The binder covered a patch near the start of a YbjN domain-containing protein from a Myxococcales bacterium, where a helix leads through a short loop into a strand with an accessible edge. The structures and binding changes described here were all predicted by a model, not measured.

The target: MNIDMLVQQIASYRGWPMVRTQPGAFKIEVATTQGRTQVVQIHTGRDPDGRPMAFIWSVICEVSGIGDPYYLLRLNADLAYGALAVRDRNVILVETQLIESADAEEVTRAVFYVARYADDLEKQVYGDEDLN

The starting design, a 76-residue minibinder: RNVNIPNRELTADEFFSLLENEVLPEDSTYSNKVFPREEDGIPYSILKYTVELGDETDIFYFAQKGDKFKFLAREQ

Computed backbone of the complex, before any changes:
């Protein structure tokens, strides 16, 4: 199943609004808790062997919102999905999956947990405001 | 553009194949908005696909109940 159909399948069954902004690039509004939503982005890329990969990621906060980067590294040890990273001026959570072997369940779980983890950490940084 | 959509209930495989082959052109941008509904106590969803290709905008509505899908309407 290609990435477009994987995204359509998960969005329709989970009731998550989505946009394809261009071929290979998606934004999904994932419902998390109490009427909150978190935007998860998916773009396609390749692994070192040139195999198609899905990069599933969400922005947590600006780097200025983090007092102790070591805390983020300790969190990484316990994450079931994704890894925390810094990109440009943002702290992000990113999960990667090989598209050839992924199915709707695997992608759904990755999208859900990336959204949930990012939303939870955003709440810790900014209180209950949903900025992403 | 011409889009061939069966006027009958579709299985999930038929629906996603229809999206790929007819509704969502490879070079398009599009969105899907999901509206929860209920009929006679049974939940279902309305899927609103807004599809942009070049200067054309199409809107397709489908009903989804579990793994079954049905075309409702097209707006241009």
């Amino acid at each position: 199943m290609n990435i477009d159909m994987l995204v359509q399948q998960i969005a329709s069954y989970r009731g998550w609004p989505m946009v394809r902004t261009q071929p290979g690039a998606f934004k999904i509004e994932v419902a998390t808790t109490q009427g909150r939503t978190q935007v998860v982005q998916i773009h396609t890329g390749r692994d070192p062997d040139g195999r198609p990969m899905a990069f599933i990621w969400s922005v947590i906060c600006e780097v200025s919102g983090i007092g102790d980067p070591y805390y983020l590294l300790r969190l990484n040890a316990d994450l079931a999905y994704g890894a925390l990273a810094v990109r440009d001026r943002n702290v992000i959570l990113v999960e990667t999956q090989l598209i050839e072997s992924a199915d709707a369940e695997e992608v759904t779980r990755a999208v859900f947990y990336v959204a949930r983890y990012a939303d939870d950490l955003e709440k810790q940084v900014y209180g209950d405001e949903d900025l992403n | 553009r011409n889009v061939n959509i069966p006027n009958r209930e579709l299985t999930a495989d038929e629906f996603f194949s229809l999206l790929e082959n007819e509704v969502l052109p490879e070079d398009s941008t599009y969105s899907n908005k999901v509206f929860p509904r209920e009929e006679d106590g049974i939940p279902y969803s309305i899927l609103k696909y807004t599809v942009e290709l070049g200067d054309e905008t199409d809107i397709f509505y489908f009903a989804q109940k579990g793994d079954k899908f049905k075309f409702l309407a097209r707006e241009q």

Each mutant was built on the best design so far. Residues belong to the binder unless identified as the target's.

## Mutant 1: two loops

With arginine in place of Glu26 and glutamate in place of Asp67, the binder's predicted hold loosened sharply. Glu26 had hydrogen-bonded through its backbone to target Arg20, and Asp67 had bonded to target Tyr13. The mutant could not be placed reliably, so repulsion between the arginines is only a possible explanation.

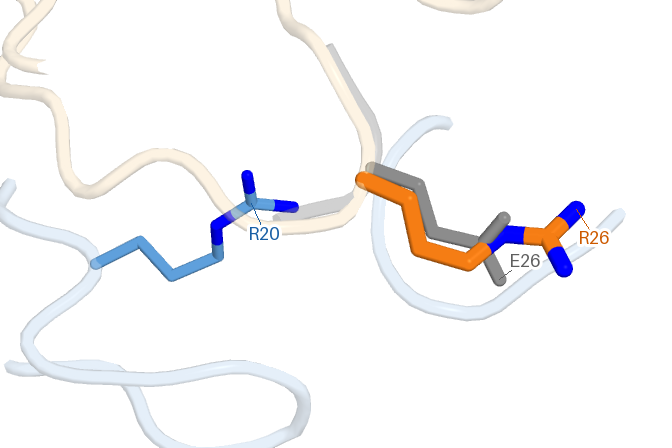
Arginine (new, orange) in place of Glu26 (old, gray), with Arg20 of the target (blue). Each close-up shows one of several predicted models, with close polar atoms joined by dashes; the discussion ignores those that don't recur across predictions.

## Mutant 2: helix and first strand

With isoleucine in place of Leu19 and lysine in place of both Glu20 and Tyr30, modelled affinity was far lower. The helix positions had touched target Asn2, Met5 and Gln8, while Tyr30 had bridged the target's helix (Asp4, Gln8) and strand (Met18, Arg20). No dependable complex emerged, perhaps because that bridging ring was gone.

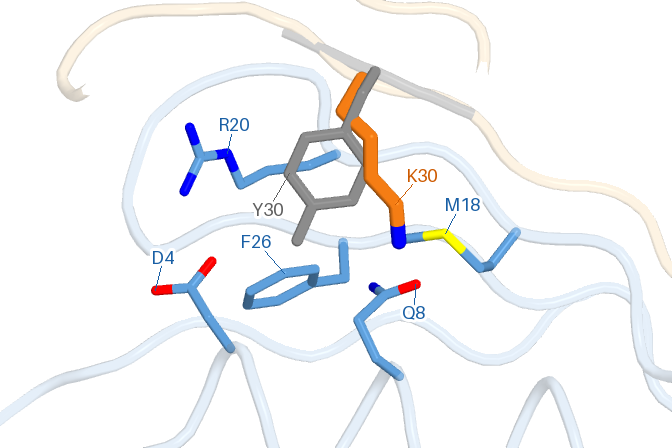
Lysine in place of Tyr30, overlaid on the earlier pose, with target Asp4, Gln8, Met18, Arg20 and Phe26.

## Mutant 3: facing the target's helix

Carrying methionine in place of Glu20 and lysine in place of Gln64, the binder was expected to attach more firmly. Met20 gave up a hydrogen bond to target Asn2 but lay against target Asp4 and Met5. Lys64 reached target Tyr13 as well as Ser12. Removing a negative charge near target Asp4 may have helped, though neither substitution was tested alone. Both were kept.

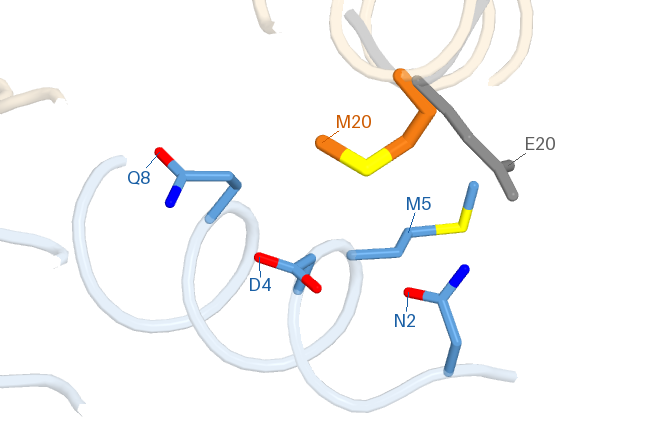
Methionine in place of Glu20, with target Asn2, Asp4, Met5 and Gln8.

## Mutant 4: the loop before the first strand

Aspartate in place of Pro25, tryptophan in place of Glu26 and glutamine in place of Ser28 were together predicted to be very unfavorable. All three original residues had offered backbone hydrogen bonds to target Arg20. The model found no convincing arrangement, possibly because such bonds depend on a loop shape that side chains, especially proline, help to set.

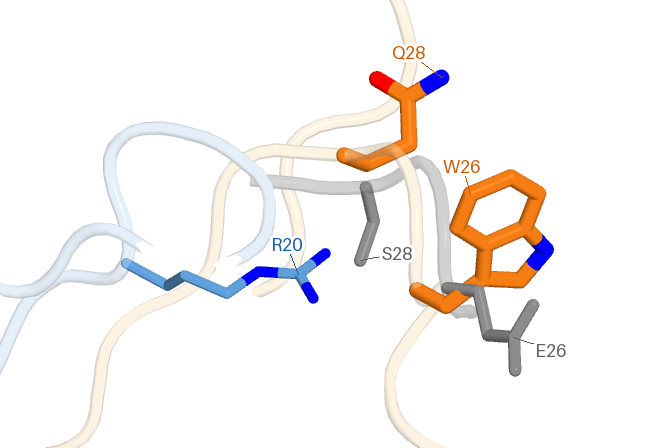
Tryptophan in place of Glu26 and glutamine in place of Ser28, with target Arg20.

## Mutant 5: helix, loop and strand

With asparagine in place of Phe16, valine in place of Asp27 and methionine in place of Ser31, computed binding deteriorated greatly. Phe16 had covered target Met5, Gln8 and Gln9, Asp27 had grazed target Arg20, and Ser31 had met target Val19. Losing the broad aromatic ring is a plausible cause, but the mutant's position was too uncertain to tell.

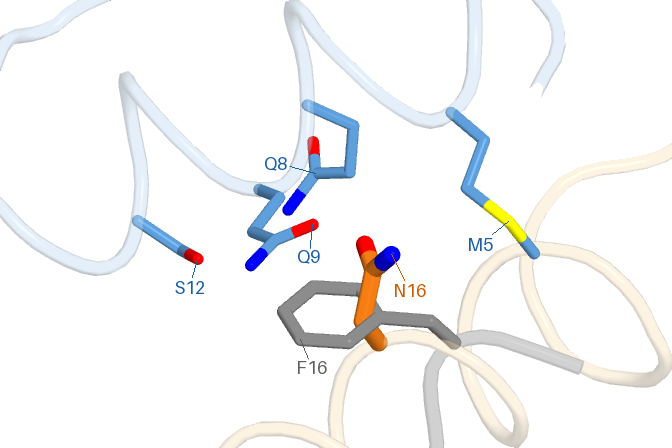
Asparagine in place of Phe16, with target Met5, Gln8, Gln9 and Ser12.

## Mutant 6: near the start of the helix

With serine in place of Thr11 and tyrosine in place of Phe15, the modelled hold tightened. Neither original residue had touched the target consistently, and afterwards only Tyr15 brushed target Ser12. The contacts did not explain the gain. Both substitutions were carried forward.

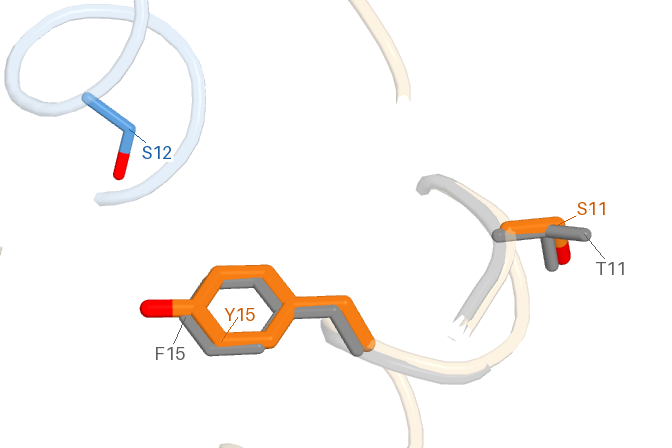
Tyrosine in place of Phe15 and serine in place of Thr11, with target Ser12.

## Mutant 7: across two strands

With isoleucine in place of Thr29, glutamine in place of Asn32 and histidine in place of Leu47, predicted affinity was higher than for the best design so far. Ile29 still rested on target Thr21, and His47 settled against target Ser12. Gln32 kept the backbone pairing with target Met18 and added hydrogen bonds to the target's Gln8, Ser12 and backbone at Ala11 and Trp16.

Glutamine's extra carbon probably brought its amide within reach of these partners, though its share of the gain was not isolated. Elsewhere, Tyr49 gained a bond to target Ser12 and Tyr30 lost its bond to target Asp4. All three substitutions stayed.

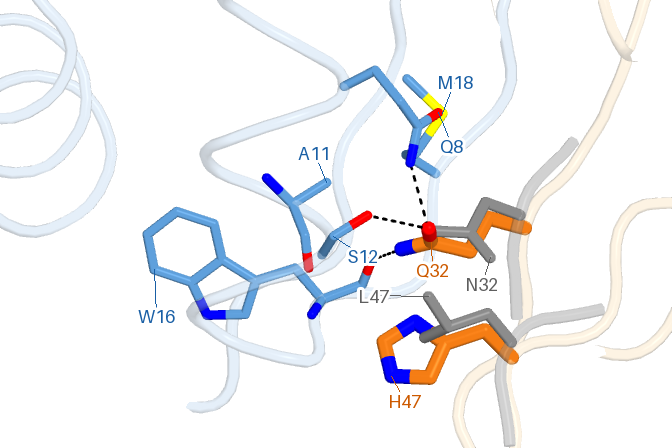
Glutamine in place of Asn32 and histidine in place of Leu47, with target Gln8, Ala11, Ser12, Trp16 and Met18.

## Mutant 8: strand neighbors

Carrying leucine in place of Ile29 and glutamate in place of Tyr30, the binder was expected to attach much less firmly. Ile29 had leaned on target Thr21, and Tyr30 on target Gln8, Met18 and Arg20. There was no trustworthy new structure, but a charged glutamate would probably cover that surface poorly compared with a ring.

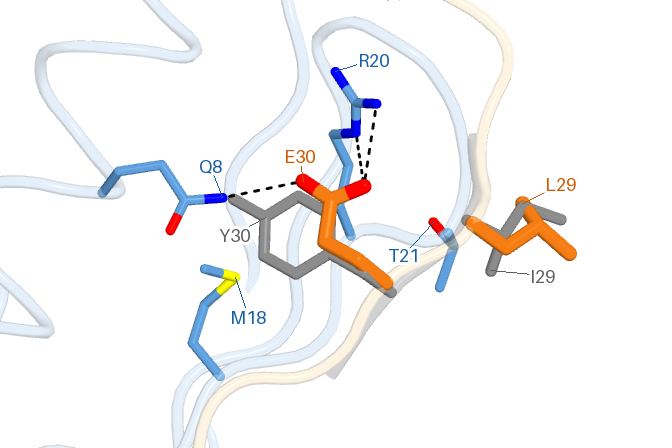
Glutamate in place of Tyr30 and leucine in place of Ile29, with target Gln8, Met18, Arg20 and Thr21.

## Mutant 9: either side of Gln32

Phenylalanine in place of Ser31 and asparagine in place of Val34 were unfavorable for predicted binding. Phe31 gained contact with target Pro17 and Val19, while Asn34 traded contact with target Gly15 for a bond to the backbone of target Ser12. Between them, Gln32 lost its bonds to target Ala11 and Ser12, which may have outweighed the additions.

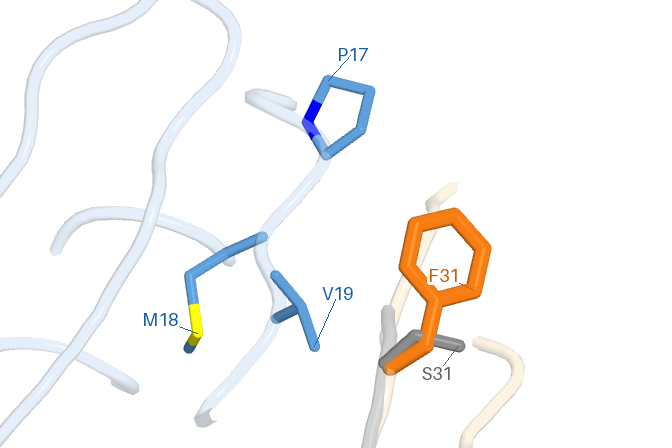
Phenylalanine in place of Ser31, with target Pro17, Met18 and Val19.

## Mutant 10: around the rim

With tyrosine in place of Ser17, isoleucine in place of Leu24, glutamate in place of Ser31 and glutamine in place of Lys33, computed binding improved. Glu31 lay against target Val19, which serine had only skimmed. Positions 17 and 24 remained marginal, and 33 had no lasting contact. Glutamate's longer side chain may have contributed, but the contacts offered little explanation. All four were retained.

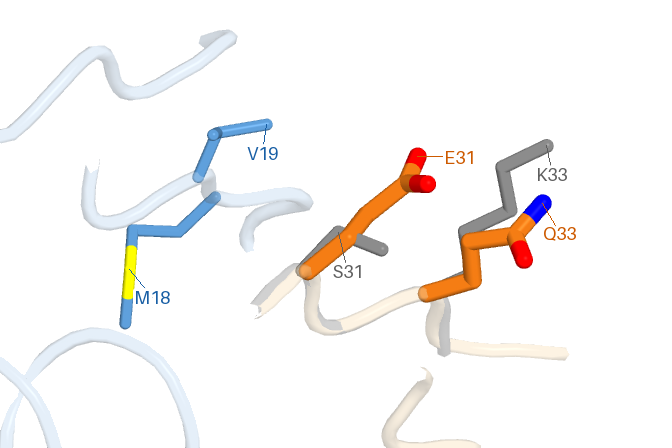
Glutamate in place of Ser31 and glutamine in place of Lys33, with target Met18 and Val19.

## Mutant 11: from helix to strand

With valine in place of Phe16, leucine in place of Asn21, lysine in place of Glu26 and glutamate in place of Tyr30, the predicted hold loosened drastically. Asn21 had made no regular contact, but the other changes removed rings from the target's helix and strand and put a positive charge near target Arg20. With no reliable placement, their effects could not be separated.

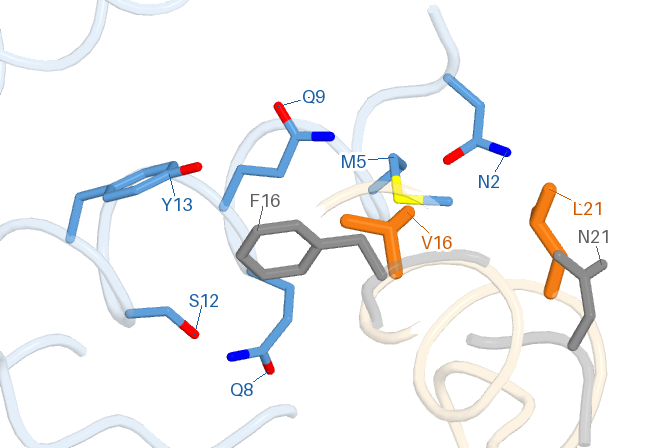
Valine in place of Phe16 and leucine in place of Asn21, overlaid on the earlier pose, with target Asn2, Met5, Gln8, Gln9, Ser12 and Tyr13.

## Mutant 12: positions 20 and 32

With tyrosine in place of Met20 and glutamate in place of Gln32, modelled affinity was much lower. Tyr20 bonded to target Asn2 but lost contact with target Asp4 and Gln8. Glu32 still bonded to target Gln8 and Ser12, but no longer to the target's backbone at Ala11 and Trp16. A charged glutamate cannot donate hydrogen bonds as glutamine does, which may explain part of the decline.

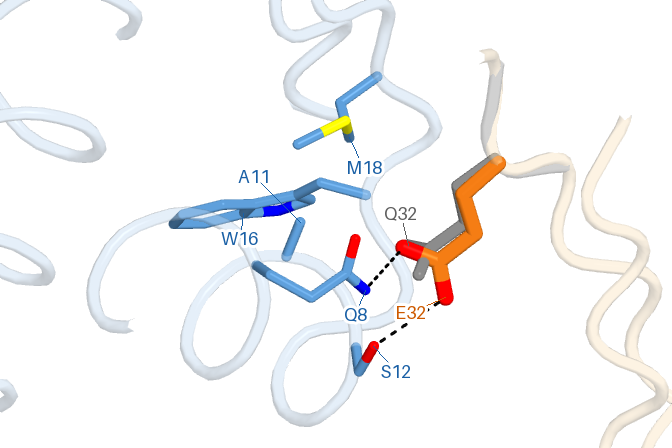
Glutamate in place of Gln32, with target Gln8, Ala11, Ser12, Trp16 and Met18.

## Mutant 13: position 16 and the strand

Carrying serine in place of Phe16, threonine in place of Ile29 and leucine in place of both Tyr30 and Glu31, the binder was expected to attach far less firmly. Ser16 bonded to target Gln9 but covered less of that helix. Leu30 kept only its backbone pairing with target Arg20, its neighbors made just glancing contact, and Gln32 lost much of its network. Strand pairing apparently needed support from the side chains.

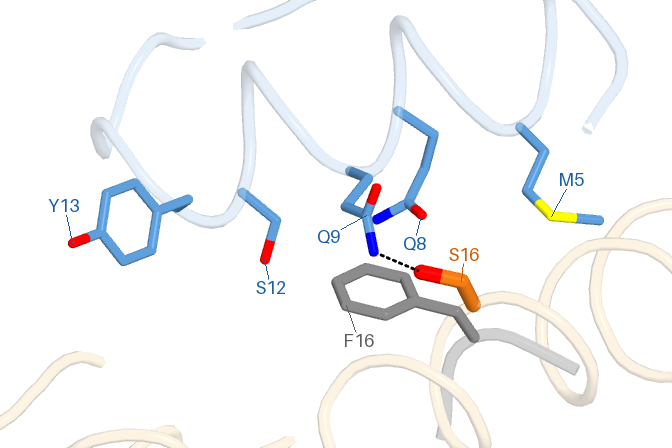
Serine in place of Phe16, with target Met5, Gln8, Gln9, Ser12 and Tyr13.

## Mutant 14: scattered sites

Methionine in place of Ala12, tryptophan in place of Pro25, lysine in place of Glu31 and leucine in place of Tyr49 were collectively very unfavorable for computed binding. Met12 gained contact with target Tyr13, and positions 25 and 31 kept their partners. Leu49, lacking a hydroxyl, lost the bonds to target Gln8 and Ser12. That probably mattered, although Phe16 and Asp67 also parted from target Tyr13.

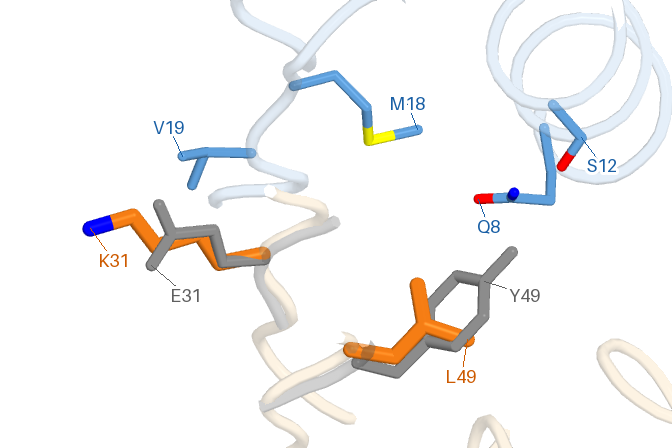
Lysine in place of Glu31 and leucine in place of Tyr49, with target Gln8, Ser12, Met18 and Val19.

## Mutant 15: positions 28 and 31

With asparagine in place of Ser28 and aspartate in place of Glu31, predicted binding deteriorated severely. Asn28 kept the backbone bond to target Arg20 but lost serine's side-chain bond, while Asp31 still touched target Val19. Gln32 also lost its bond to target Gln8, as did Asp67 to target Tyr13, suggesting that modest chemical changes had shifted the wider fit.

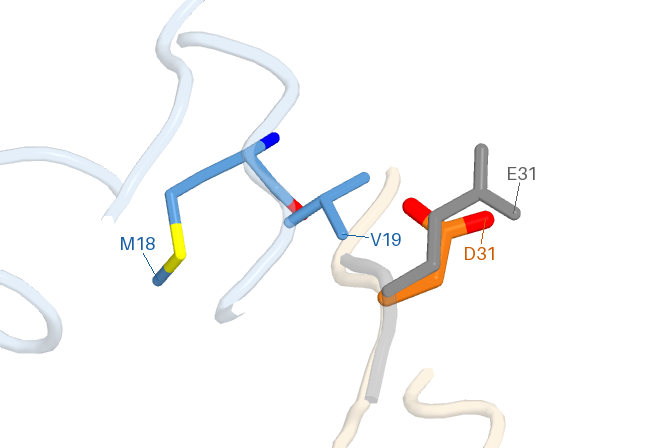
Aspartate in place of Glu31, with target Met18 and Val19.

## Mutant 16: larger side chains

With methionine in place of Ala12, phenylalanine in place of Ser28 and tryptophan in place of Gln32, the modelled hold loosened greatly. Met12 found no stable partner, and Phe28 bonded to target Arg20 only through its backbone. Trp32 spread across the target's helix and loop but made none of glutamine's side-chain hydrogen bonds, and Tyr49 lost its bonds too. Broader contact apparently could not replace these polar interactions.

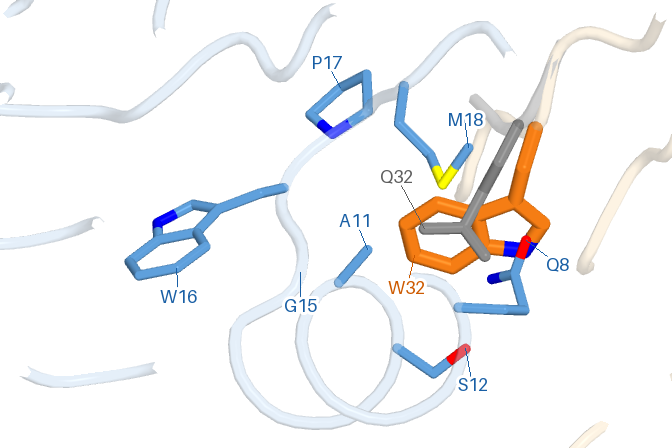
Tryptophan in place of Gln32, with target Gln8, Ala11, Ser12, Gly15, Trp16, Pro17 and Met18.

## What this target wants

The best design overall was mutant 10, which also carried the substitutions of mutants 3, 6 and 7. It was predicted to bind far better than the starting design, with a confidently modelled interface.

Its sequence: RNVNIPNRELSADEYFYLLMNEVIPEDSIYEQQVFPREEDGIPYSIHKYTVELGDETDIFYFAKKGDKFKFLAREQ

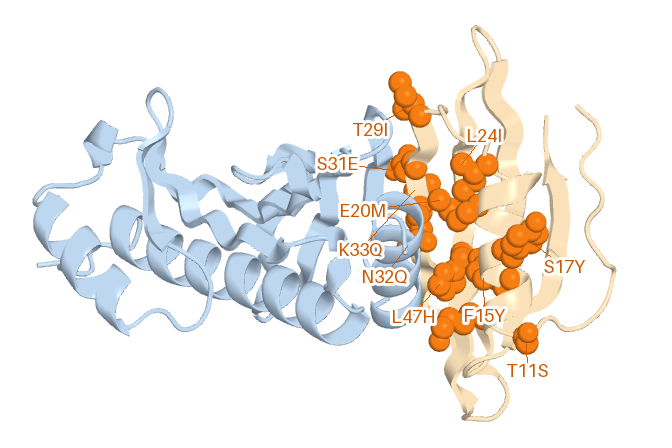
The final complex, with the target pale blue, the binder pale orange and side chains that differ from the start as orange spheres.

The predictions favored a binder strand that pairs with target Arg20 and Met18 through the backbone of positions 30 and 32. Around it, they favored phenylalanine at 16 and methionine at 20 against the target's helix, and tyrosine at 30 spanning helix and strand. Target Gln8 and Ser12 suited hydrogen-bonding partners: tyrosine at 49 and glutamine at 32, whose amide also reached the target's backbone. Pro25, Glu26 and the small, polar Ser28 held target Arg20, while Ile29, Glu31, His47, Lys64 and Asp67 supplied surrounding contacts.

Because substitutions always came in groups, these preferences are inferences. The predictions argued against removing the rings at 16, 30 or 49, remodelling the loop beside target Arg20 or making it more positive, and trading the hydrogen bonds of Gln32 for charge or bulk.